# Editing a minibinder against a clostridial Spo0A domain protein

The target was the sporulation initiation factor Spo0A C-terminal domain-containing protein from Clostridia.

Target sequence: MEIRTIERLIRSLGIGATYRGYRYLCYGINLCLSDEEYLLSISKLLYPTIAKEYNTTLSSVERDIRTVVQVCWDKGNKSLLQDIALHPLQNKPTASEFLDIVVAYIQHTSDINSTI

Starting binder sequence: VSEEEEEERARVRYAIFRLRRYAKRAKRHPSPNRARKVSRMINYLYKYMEAAGVPGAEEIAERLQRLLRRGNWVEPIERILRGIEEELR

The two are predicted to dock like this:
Amino acid sequence: MEIRTIERLIRSLGIGATYRGYRYLCYGINLCLSDEEYLLSISKLLYPTIAKEYNTTLSSVERDIRTVVQVCWDKGNKSLLQDIALHPLQNKPTASEFLDIVVAYIQHTSDINSTI
Amino acid sequence: VSEEEEEERARVRYAIFRLRRYAKRAKRHPSPNRARKVSRMINYLYKYMEAAGVPGAEEIAERLQRLLRRGNWVEPIERILRGIEEELR
Repeated sequence: MEIRTIERLIRSLGIGATYRGYRYLCYGINLCLSDEEYLLSISKLLYPTIAKEYNTTLSSVERDIRTVVQVCWDKGNKSLLQDIALHPLQNKPTASEFLDIVVAYIQHTSDINSTI
Repeated sequence: VSEEEEEERARVRYAIFRLRRYAKRAKRHPSPNRARKVSRMINYLYKYMEAAGVPGAEEIAERLQRLLRRGNWVEPIERILRGIEEELR
């Protein structure tokens, strides 16, 4: 359920599944939802954990995530990203800022839907 | 409540959620940057409260900013945020 919600949102932001960074991003968001420390320590915790899961390097994960954030900003649904951020985005967000925006939004919508 | 009014209220509730989230983070990991982020989020909450017609929005925002400058502000801020949510129901 939660991974489908993550994937749906990422696709809605204009990030296609053919980008290598797509799966790193979706897996990383799921980690951040389970433990906020991943979000607060992306270089020391999040990226190494993703790199281990996908048998790749930290630098490859960092580059590929930066690429899909750039894709969202340049070619994707910047309007949707702006809407869920709730504050003006004058410049392309950092990977940390992008993750924080997306994680917060998913957490909020999950809380709304947590009624029985 | 009109469809437009519900949307304005929903934006206030989401802004409260975001503020709550950043306030908790700033308590656990205090820093000047995180305190500034919470202060900015209060300003955005103010704007959404005004758009939604929340009575006393400016006074509420000023009180939140004053509490942020004191130590031990998390529980008092949370109390105010719950009060806003009650009013929106």

All structures, and all gains, losses and neutral effects, were computed rather than measured.

## 1. Arg11Asn

Arg11, in the binder's first helix, had no lasting contact with the target. Per the model, Arg11Asn probably lowered affinity sharply, and the starting binder remained the working design. The variant could not be placed reliably on the target. The contacts did not explain this, although asparagine suits a helix less well than arginine.

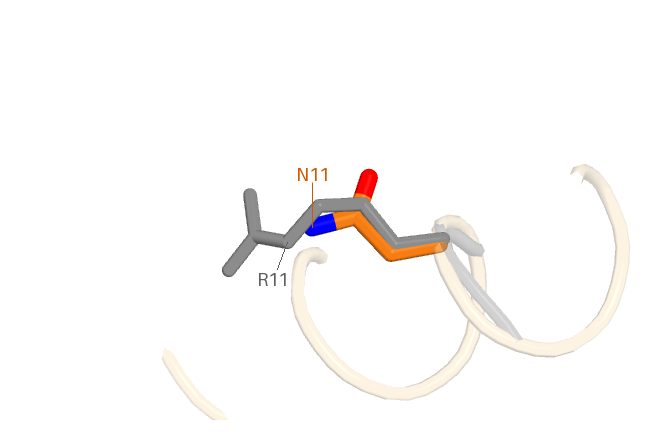
Arg11Asn laid onto the earlier pose, with the old side chain gray and the new one orange; target residues, blue in close-ups, were too distant to draw. Each close-up shows one of several predicted models, with close polar atoms joined by dashes; the text counts only contacts that most of the models share.

## 2. Gly71Pro

Gly71 sat in a binder loop and did not engage the target. Once Gly71Pro was introduced, the predicted interaction persisted essentially unaltered, and the edit was not kept. Proline made no steady contact either, and the loop apparently tolerated its rigidity.

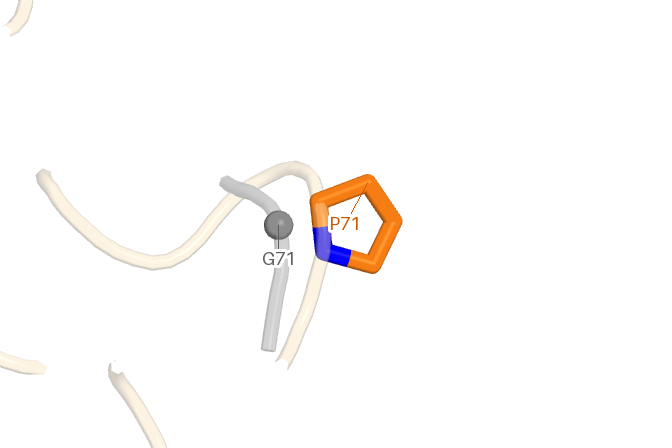
Gly71Pro, with no target residue near enough to draw.

## 3. Arg25His

Arg25, in the binder's first helix, formed salt bridges with target Glu36 and Asp100 and lay against Leu40. Binding was evaluated for Arg25His, which was predicted to hurt it, so arginine stayed. Histidine still met target Leu40 but lost both bridges, probably because it is shorter and mostly uncharged. A new bridge from binder Arg18 to target Asp100 did not make up the difference.

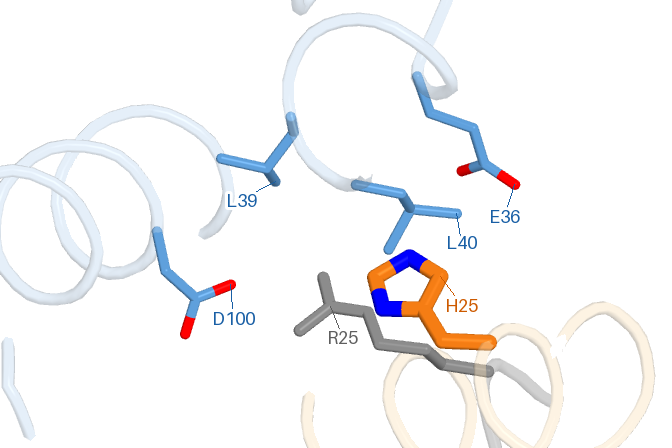
Arg25His with target Glu36, Leu39, Leu40 and Asp100.

## 4. Tyr44Met

Tyr44, in the binder's second helix, rested against target His87 and Pro88. Per the model, Tyr44Met probably caused a large drop in affinity, and it was discarded. No dependable bound arrangement emerged. A flexible methionine may have been a poor substitute for a flat ring against this target loop.

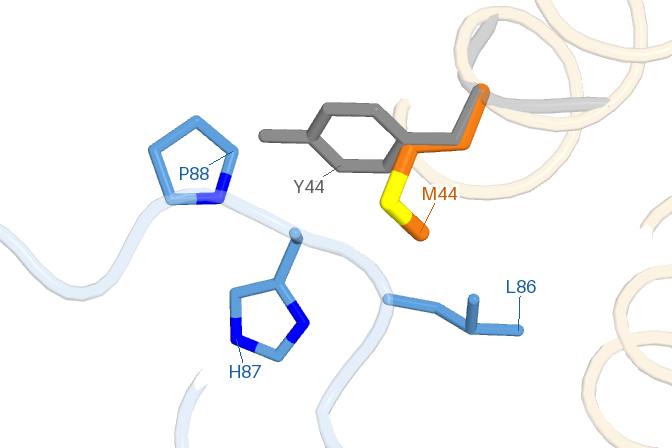
Tyr44Met laid onto the earlier pose, with target Leu86, His87 and Pro88.

## 5. Tyr48His and Leu67Val

Binder Tyr48, in the second helix, leaned on target Leu86, while binder Leu67, in the third, had no steady target partner. Once Tyr48His and Leu67Val were introduced, the modelled interaction strengthened, and this variant became the working design.

His48 hydrogen-bonded to the backbone of target Leu86, and Val67 stayed out of contact. Binder Arg18 settled against target Ala85 and Leu86, giving up Ala104 and its hydrogen bond to the Ile84 backbone. The His48 bond was a plausible source of the gain, but neither edit was tested alone.

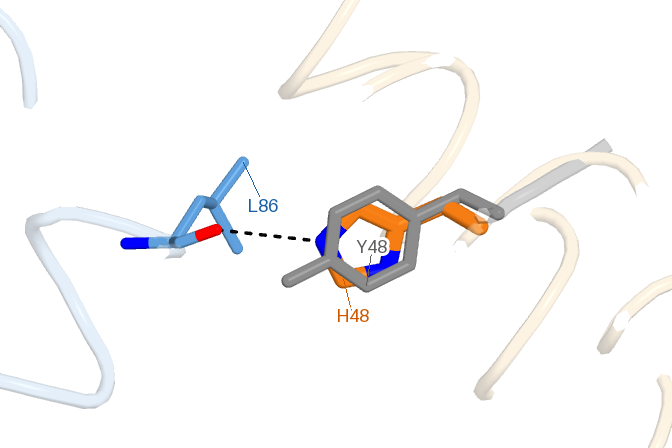
Tyr48His with target Leu86.

## 6. Arg21Glu

Arg21, in the binder's first helix, formed a salt bridge with target Asp100, touched Ala104 and hydrogen-bonded to Gln107. When evaluated, Arg21Glu hurt predicted binding severely and was rejected. The variant's position on the target was uncertain. Reversing the charge probably replaced attraction to target Asp100 with repulsion.

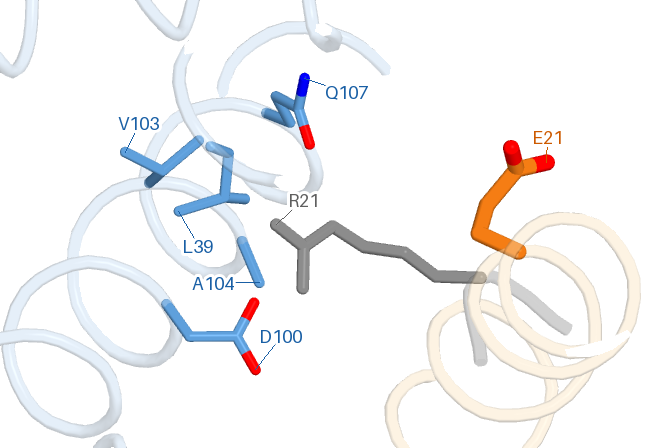
Arg21Glu with target Leu39, Asp100, Val103, Ala104 and Gln107.

## 7. Arg25Leu

In the working design, binder Arg25 still bridged target Glu36 and Asp100 and contacted Leu40. Per the model, Arg25Leu probably lowered affinity greatly, so it was not kept.

Leucine touched target Glu36 and Leu40 but could form no salt bridge. Binder Arg18 and Lys37 paired with target Asp100 instead, and Arg18 no longer lay against target Ala85 and Leu86. Hydrophobic contact alone seemed insufficient at this acidic patch.

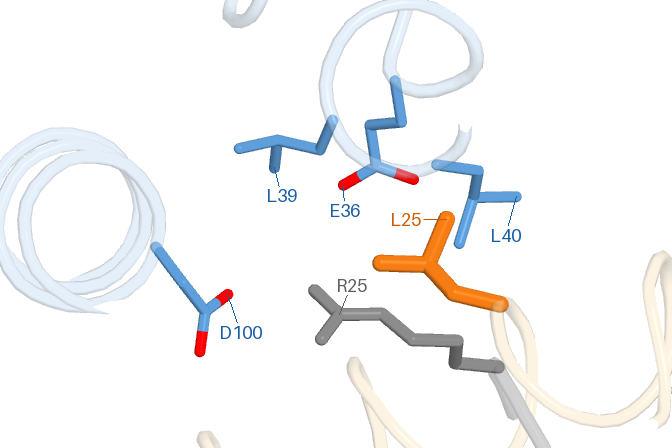
Arg25Leu with target Glu36, Leu39, Leu40 and Asp100.

## 8. Arg25Asn and Glu85Thr

This variant changed binder Arg25, the partner of target Glu36, Asp100 and Leu40, along with binder Glu85, a fourth-helix residue without steady target contact. Once Arg25Asn and Glu85Thr were introduced, the computed interaction weakened greatly, and both were dropped. The complex could not be modelled with confidence. Losing arginine's charge and reach was the likelier cause, though an effect of Glu85Thr could not be excluded.

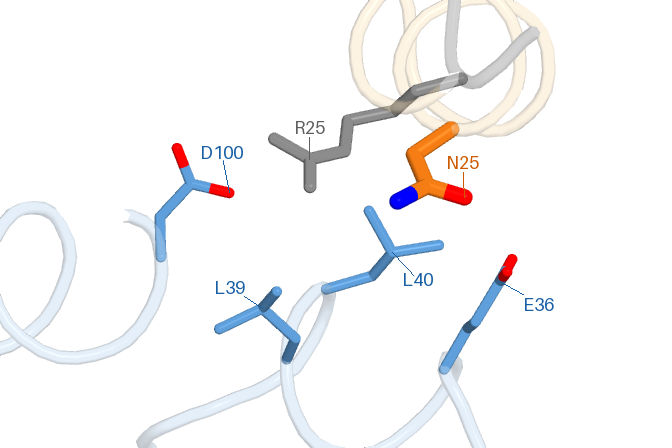
Arg25Asn with target Glu36, Leu39, Leu40 and Asp100.

## 9. His29Asn

His29, in a binder loop, hydrogen-bonded to target Glu37 and rested on Leu40. Binding was evaluated for His29Asn, which was predicted to hurt it badly, so histidine stayed. Asparagine held neither contact. Although able to form hydrogen bonds, it may have been too small to reach these partners.

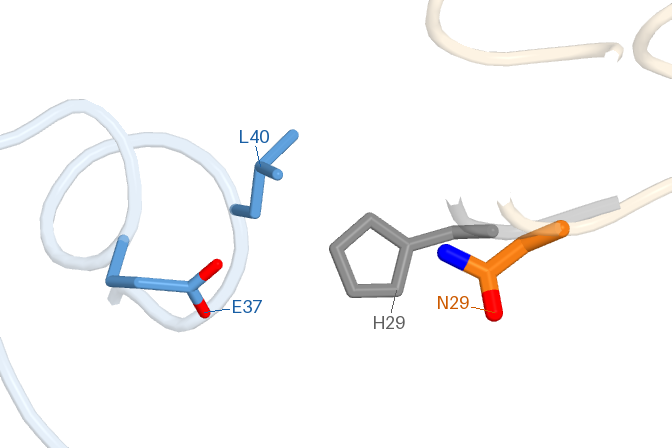
His29Asn with target Glu37 and Leu40.

## 10. Arg34Lys

Arg34, in the binder's second helix, only grazed target Leu40. Per the model, Arg34Lys probably lowered affinity steeply, and the working design was unchanged. The variant had no trustworthy placement on the target. With the charge preserved and the original contact so slight, the contacts did not explain the loss.

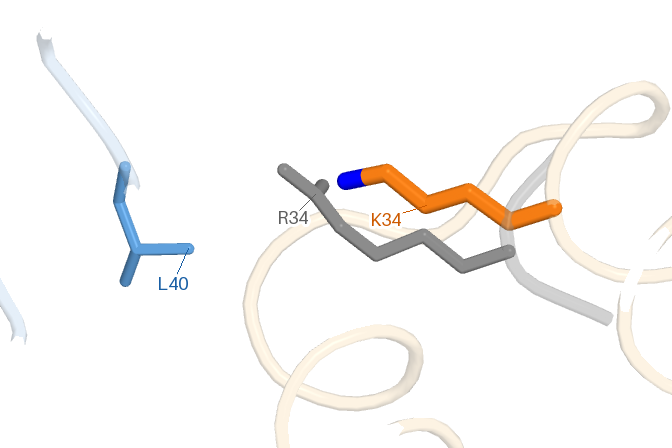
Arg34Lys with target Leu40.

## 11. Arg18Leu

Arg18, in the binder's first helix, hydrogen-bonded to the backbone of target Ala85 and lay against Ala85 and Leu86. Once Arg18Leu was introduced, the predicted interaction strengthened, and the edit joined the working design.

Leu18 retained only the contact with target Leu86, but binder Arg11 and His48 now also pressed against that residue. Enclosing this hydrophobic side chain more fully, with no charge to accommodate at position 18, may have outweighed the lost hydrogen bond.

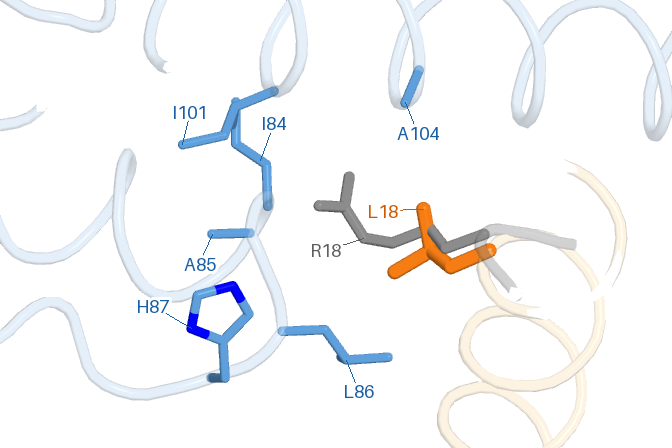
Arg18Leu with target Ile84, Ala85, Leu86, His87, Ile101 and Ala104.

## 12. Phe17Ile and Tyr22Asn

In the binder's first helix, Phe17 covered target Ala104, Gln107 and His108, while binder Tyr22 touched and hydrogen-bonded to target Asp100. Evaluated together, Phe17Ile and Tyr22Asn hurt modelled binding severely, and neither was kept.

Ile17 reached only target Ala104, and Asn22 scarcely met target Asp100. Binder Leu18 moved from target Leu86 to Asp100 and Ala104. Binder Arg21 gained target Leu39 but lost Ala104 and the Asp100 salt bridge. Both smaller side chains probably fitted less well than the rings, but their effects could not be separated.

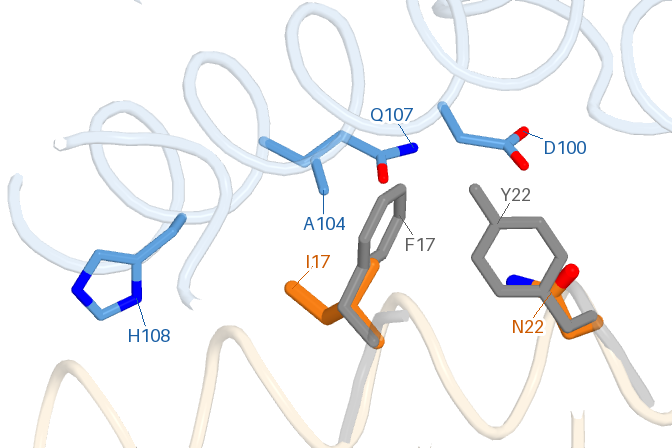
Phe17Ile and Tyr22Asn, with the old binder laid onto the new pose, beside target Asp100, Ala104, Gln107 and His108.

## 13. Tyr14Leu and Arg21Lys

Tyr14, in the binder's first helix, hydrogen-bonded to the backbone of target Ile84 and nestled among Ile84, Leu86, Tyr105 and His108. Binder Arg21 engaged target Asp100, Ala104 and Gln107. Per the model, Tyr14Leu with Arg21Lys probably lowered affinity, and the pair was set aside.

Leu14 preserved the packing but lacked the hydrogen bond. Lys21 kept target Ala104 and Gln107 but lost the bridge to Asp100, which paired with binder Lys37 instead. Either missing polar contact could have accounted for the decline.

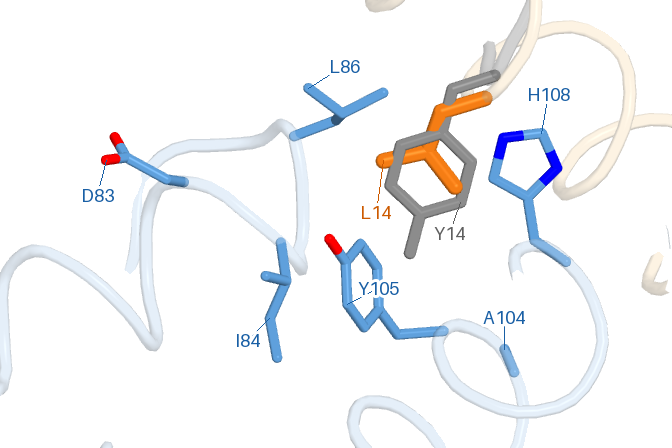
Tyr14Leu with target Asp83, Ile84, Leu86, Ala104, Tyr105 and His108.

## 14. His29Lys

At this stage, binder loop residue His29 touched only target Leu40. Once His29Lys was introduced, the predicted interaction remained about as strong, and the edit was not adopted. Lysine kept that contact, and both it and binder Arg28 formed salt bridges with target Glu37. Such bridges may have gained little over the charges' interactions with water.

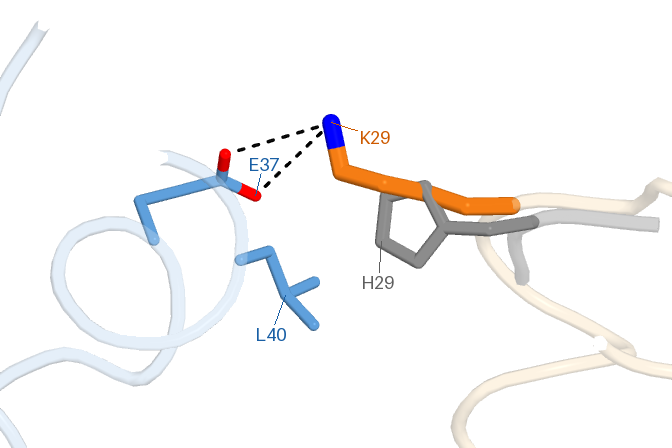
His29Lys with target Glu37 and Leu40.

## 15. Tyr44His

Binder Tyr44 still lay against target His87 and Pro88. Binding was evaluated for Tyr44His, which neither helped nor hurt appreciably in the prediction, so tyrosine stayed. Histidine retained target His87 but not Pro88, and binder Tyr22 lost its packing against target Asp100. Set beside the methionine result, this suggested that a ring at position 44 mattered more than reaching target Pro88.

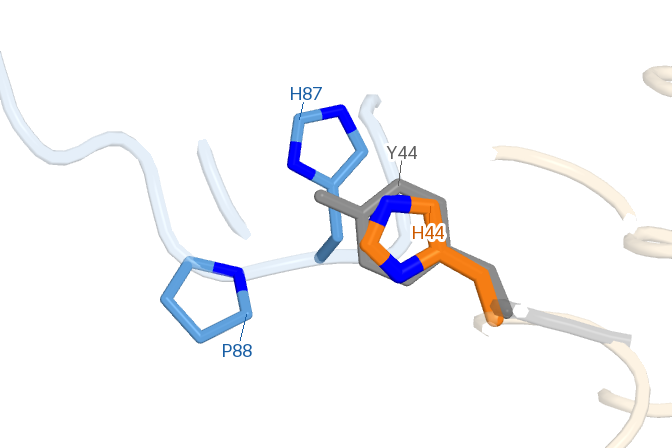
Tyr44His with target His87 and Pro88.

## 16. Met41His

Met41, in the binder's second helix, made no persistent contact with the target. Per the model, Met41His probably boosted affinity, and it entered the working design. His41 only brushed target His87, while binder Lys37 gained a salt bridge with target Asp100. The benefit may have been indirect, although that bridge had also appeared in variants that fared worse and was at most a partial explanation.

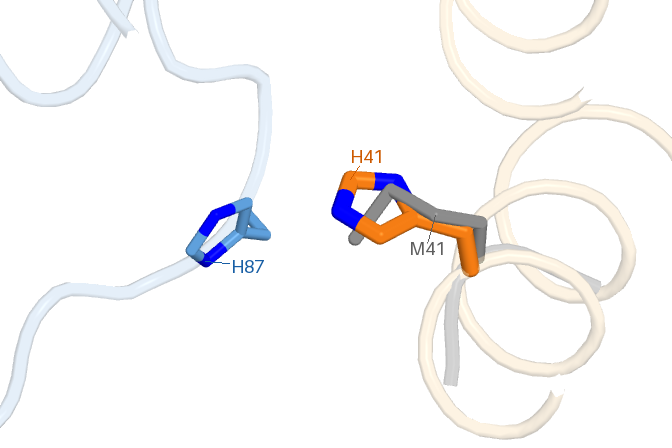
Met41His with target His87.

## 17. Arg25Ala

Binder Arg25 had kept its bridges to target Glu36 and Asp100 and its contact with Leu40. Once Arg25Ala was introduced, the modelled interaction weakened sharply, and the edit was rejected. Alanine held none of these contacts, though binder Arg28 came to rest on target Glu36. As with histidine, leucine and asparagine, the likely problem was the absence of a long, positive side chain.

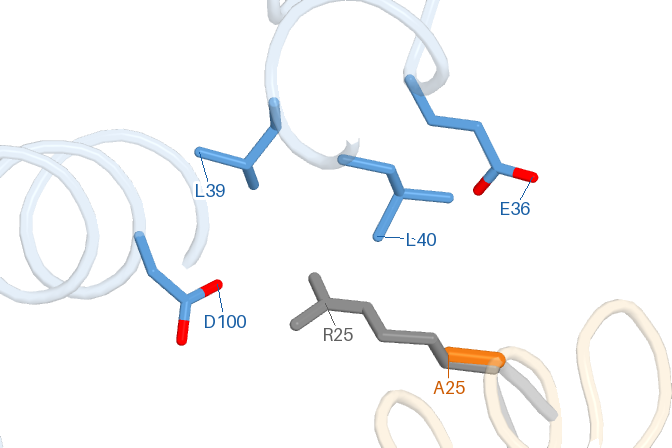
Arg25Ala with target Glu36, Leu39, Leu40 and Asp100.

## 18. His29Lys

With His41 in the working design, binder His29 hydrogen-bonded to target Glu37 and touched Leu40. Evaluated in this setting, His29Lys made little difference to predicted binding and was not carried forward. Lysine formed a salt bridge with target Glu37 and kept Leu40. Unlike asparagine, it apparently had enough reach to stand in for histidine.

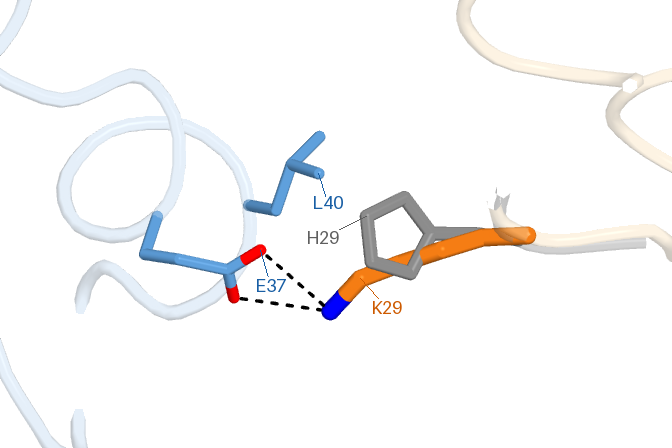
His29Lys beside target Glu37 and Leu40.

## 19. Phe17Ser

Binder Phe17 lay across target Ala104, Gln107 and His108. Per the model, Phe17Ser probably lowered affinity greatly, and phenylalanine stayed.

Serine touched only target His108, and the binder shifted. Binder Tyr14 left target His108 and gained Ala85 and Ala104, while binder Leu18 and Arg21 lost target Leu86 and Ala104, respectively. Consistent with the variant containing isoleucine, the broad ring seemed to keep the first helix seated.

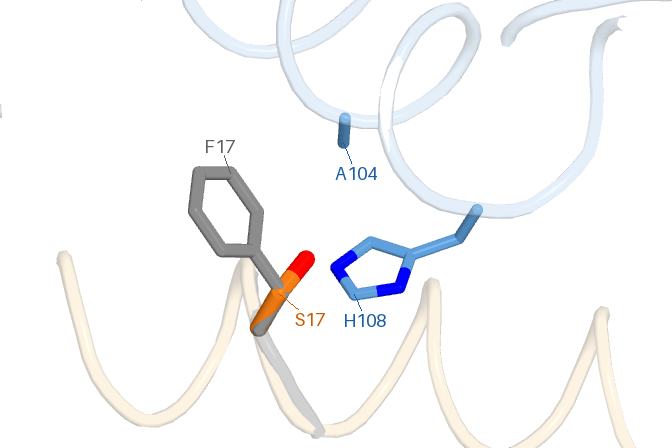
Phe17Ser, with the old binder laid onto the new pose, beside target Ala104 and His108.

## The final design

The best design came from variant 16 and carried Arg18Leu, Met41His, Tyr48His and Leu67Val. It was predicted to bind far better than the starting binder, with a confidently modelled interface.

Final binder sequence: VSEEEEEERARVRYAIFLLRRYAKRAKRHPSPNRARKVSRHINYLYKHMEAAGVPGAEEIAERLQRVLRRGNWVEPIERILRGIEEELR

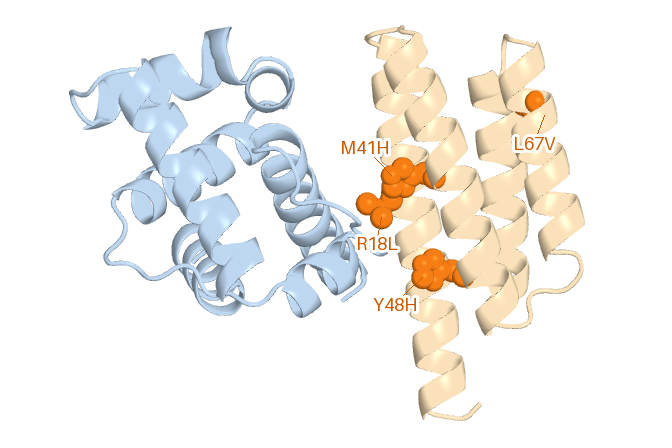
The whole final complex, with the target pale blue, the binder pale orange and the side chains that differ from the start as orange spheres.

## What the predictions favored

At the acidic patch formed by target Glu36 and Asp100, the predictions favored long, positive side chains: binder Arg21 and Arg25, accompanied by Lys37 and a hydrogen bond from Tyr22. Nearby, binder position 29 accepted histidine or lysine, both able to reach target Glu37 and Leu40.

Along target Ala104 to His108, they favored the aromatic rings of binder Phe17 and Tyr14, though Tyr14 was never edited alone. Around target Leu86, the preferred arrangement combined hydrophobic packing from binder Leu18 with backbone hydrogen bonds from Tyr14 and His48. Beside target His87, it had a tyrosine or histidine ring at binder position 44 and histidine at 41.

The predictions argued against removing the positive charge at binder position 25, reversing it at 21, giving up the rings at 17 or 44, or shortening 29 to asparagine. They also favored retaining binder Arg11 and Arg34, whose replacement was costly despite little or no target contact at the time.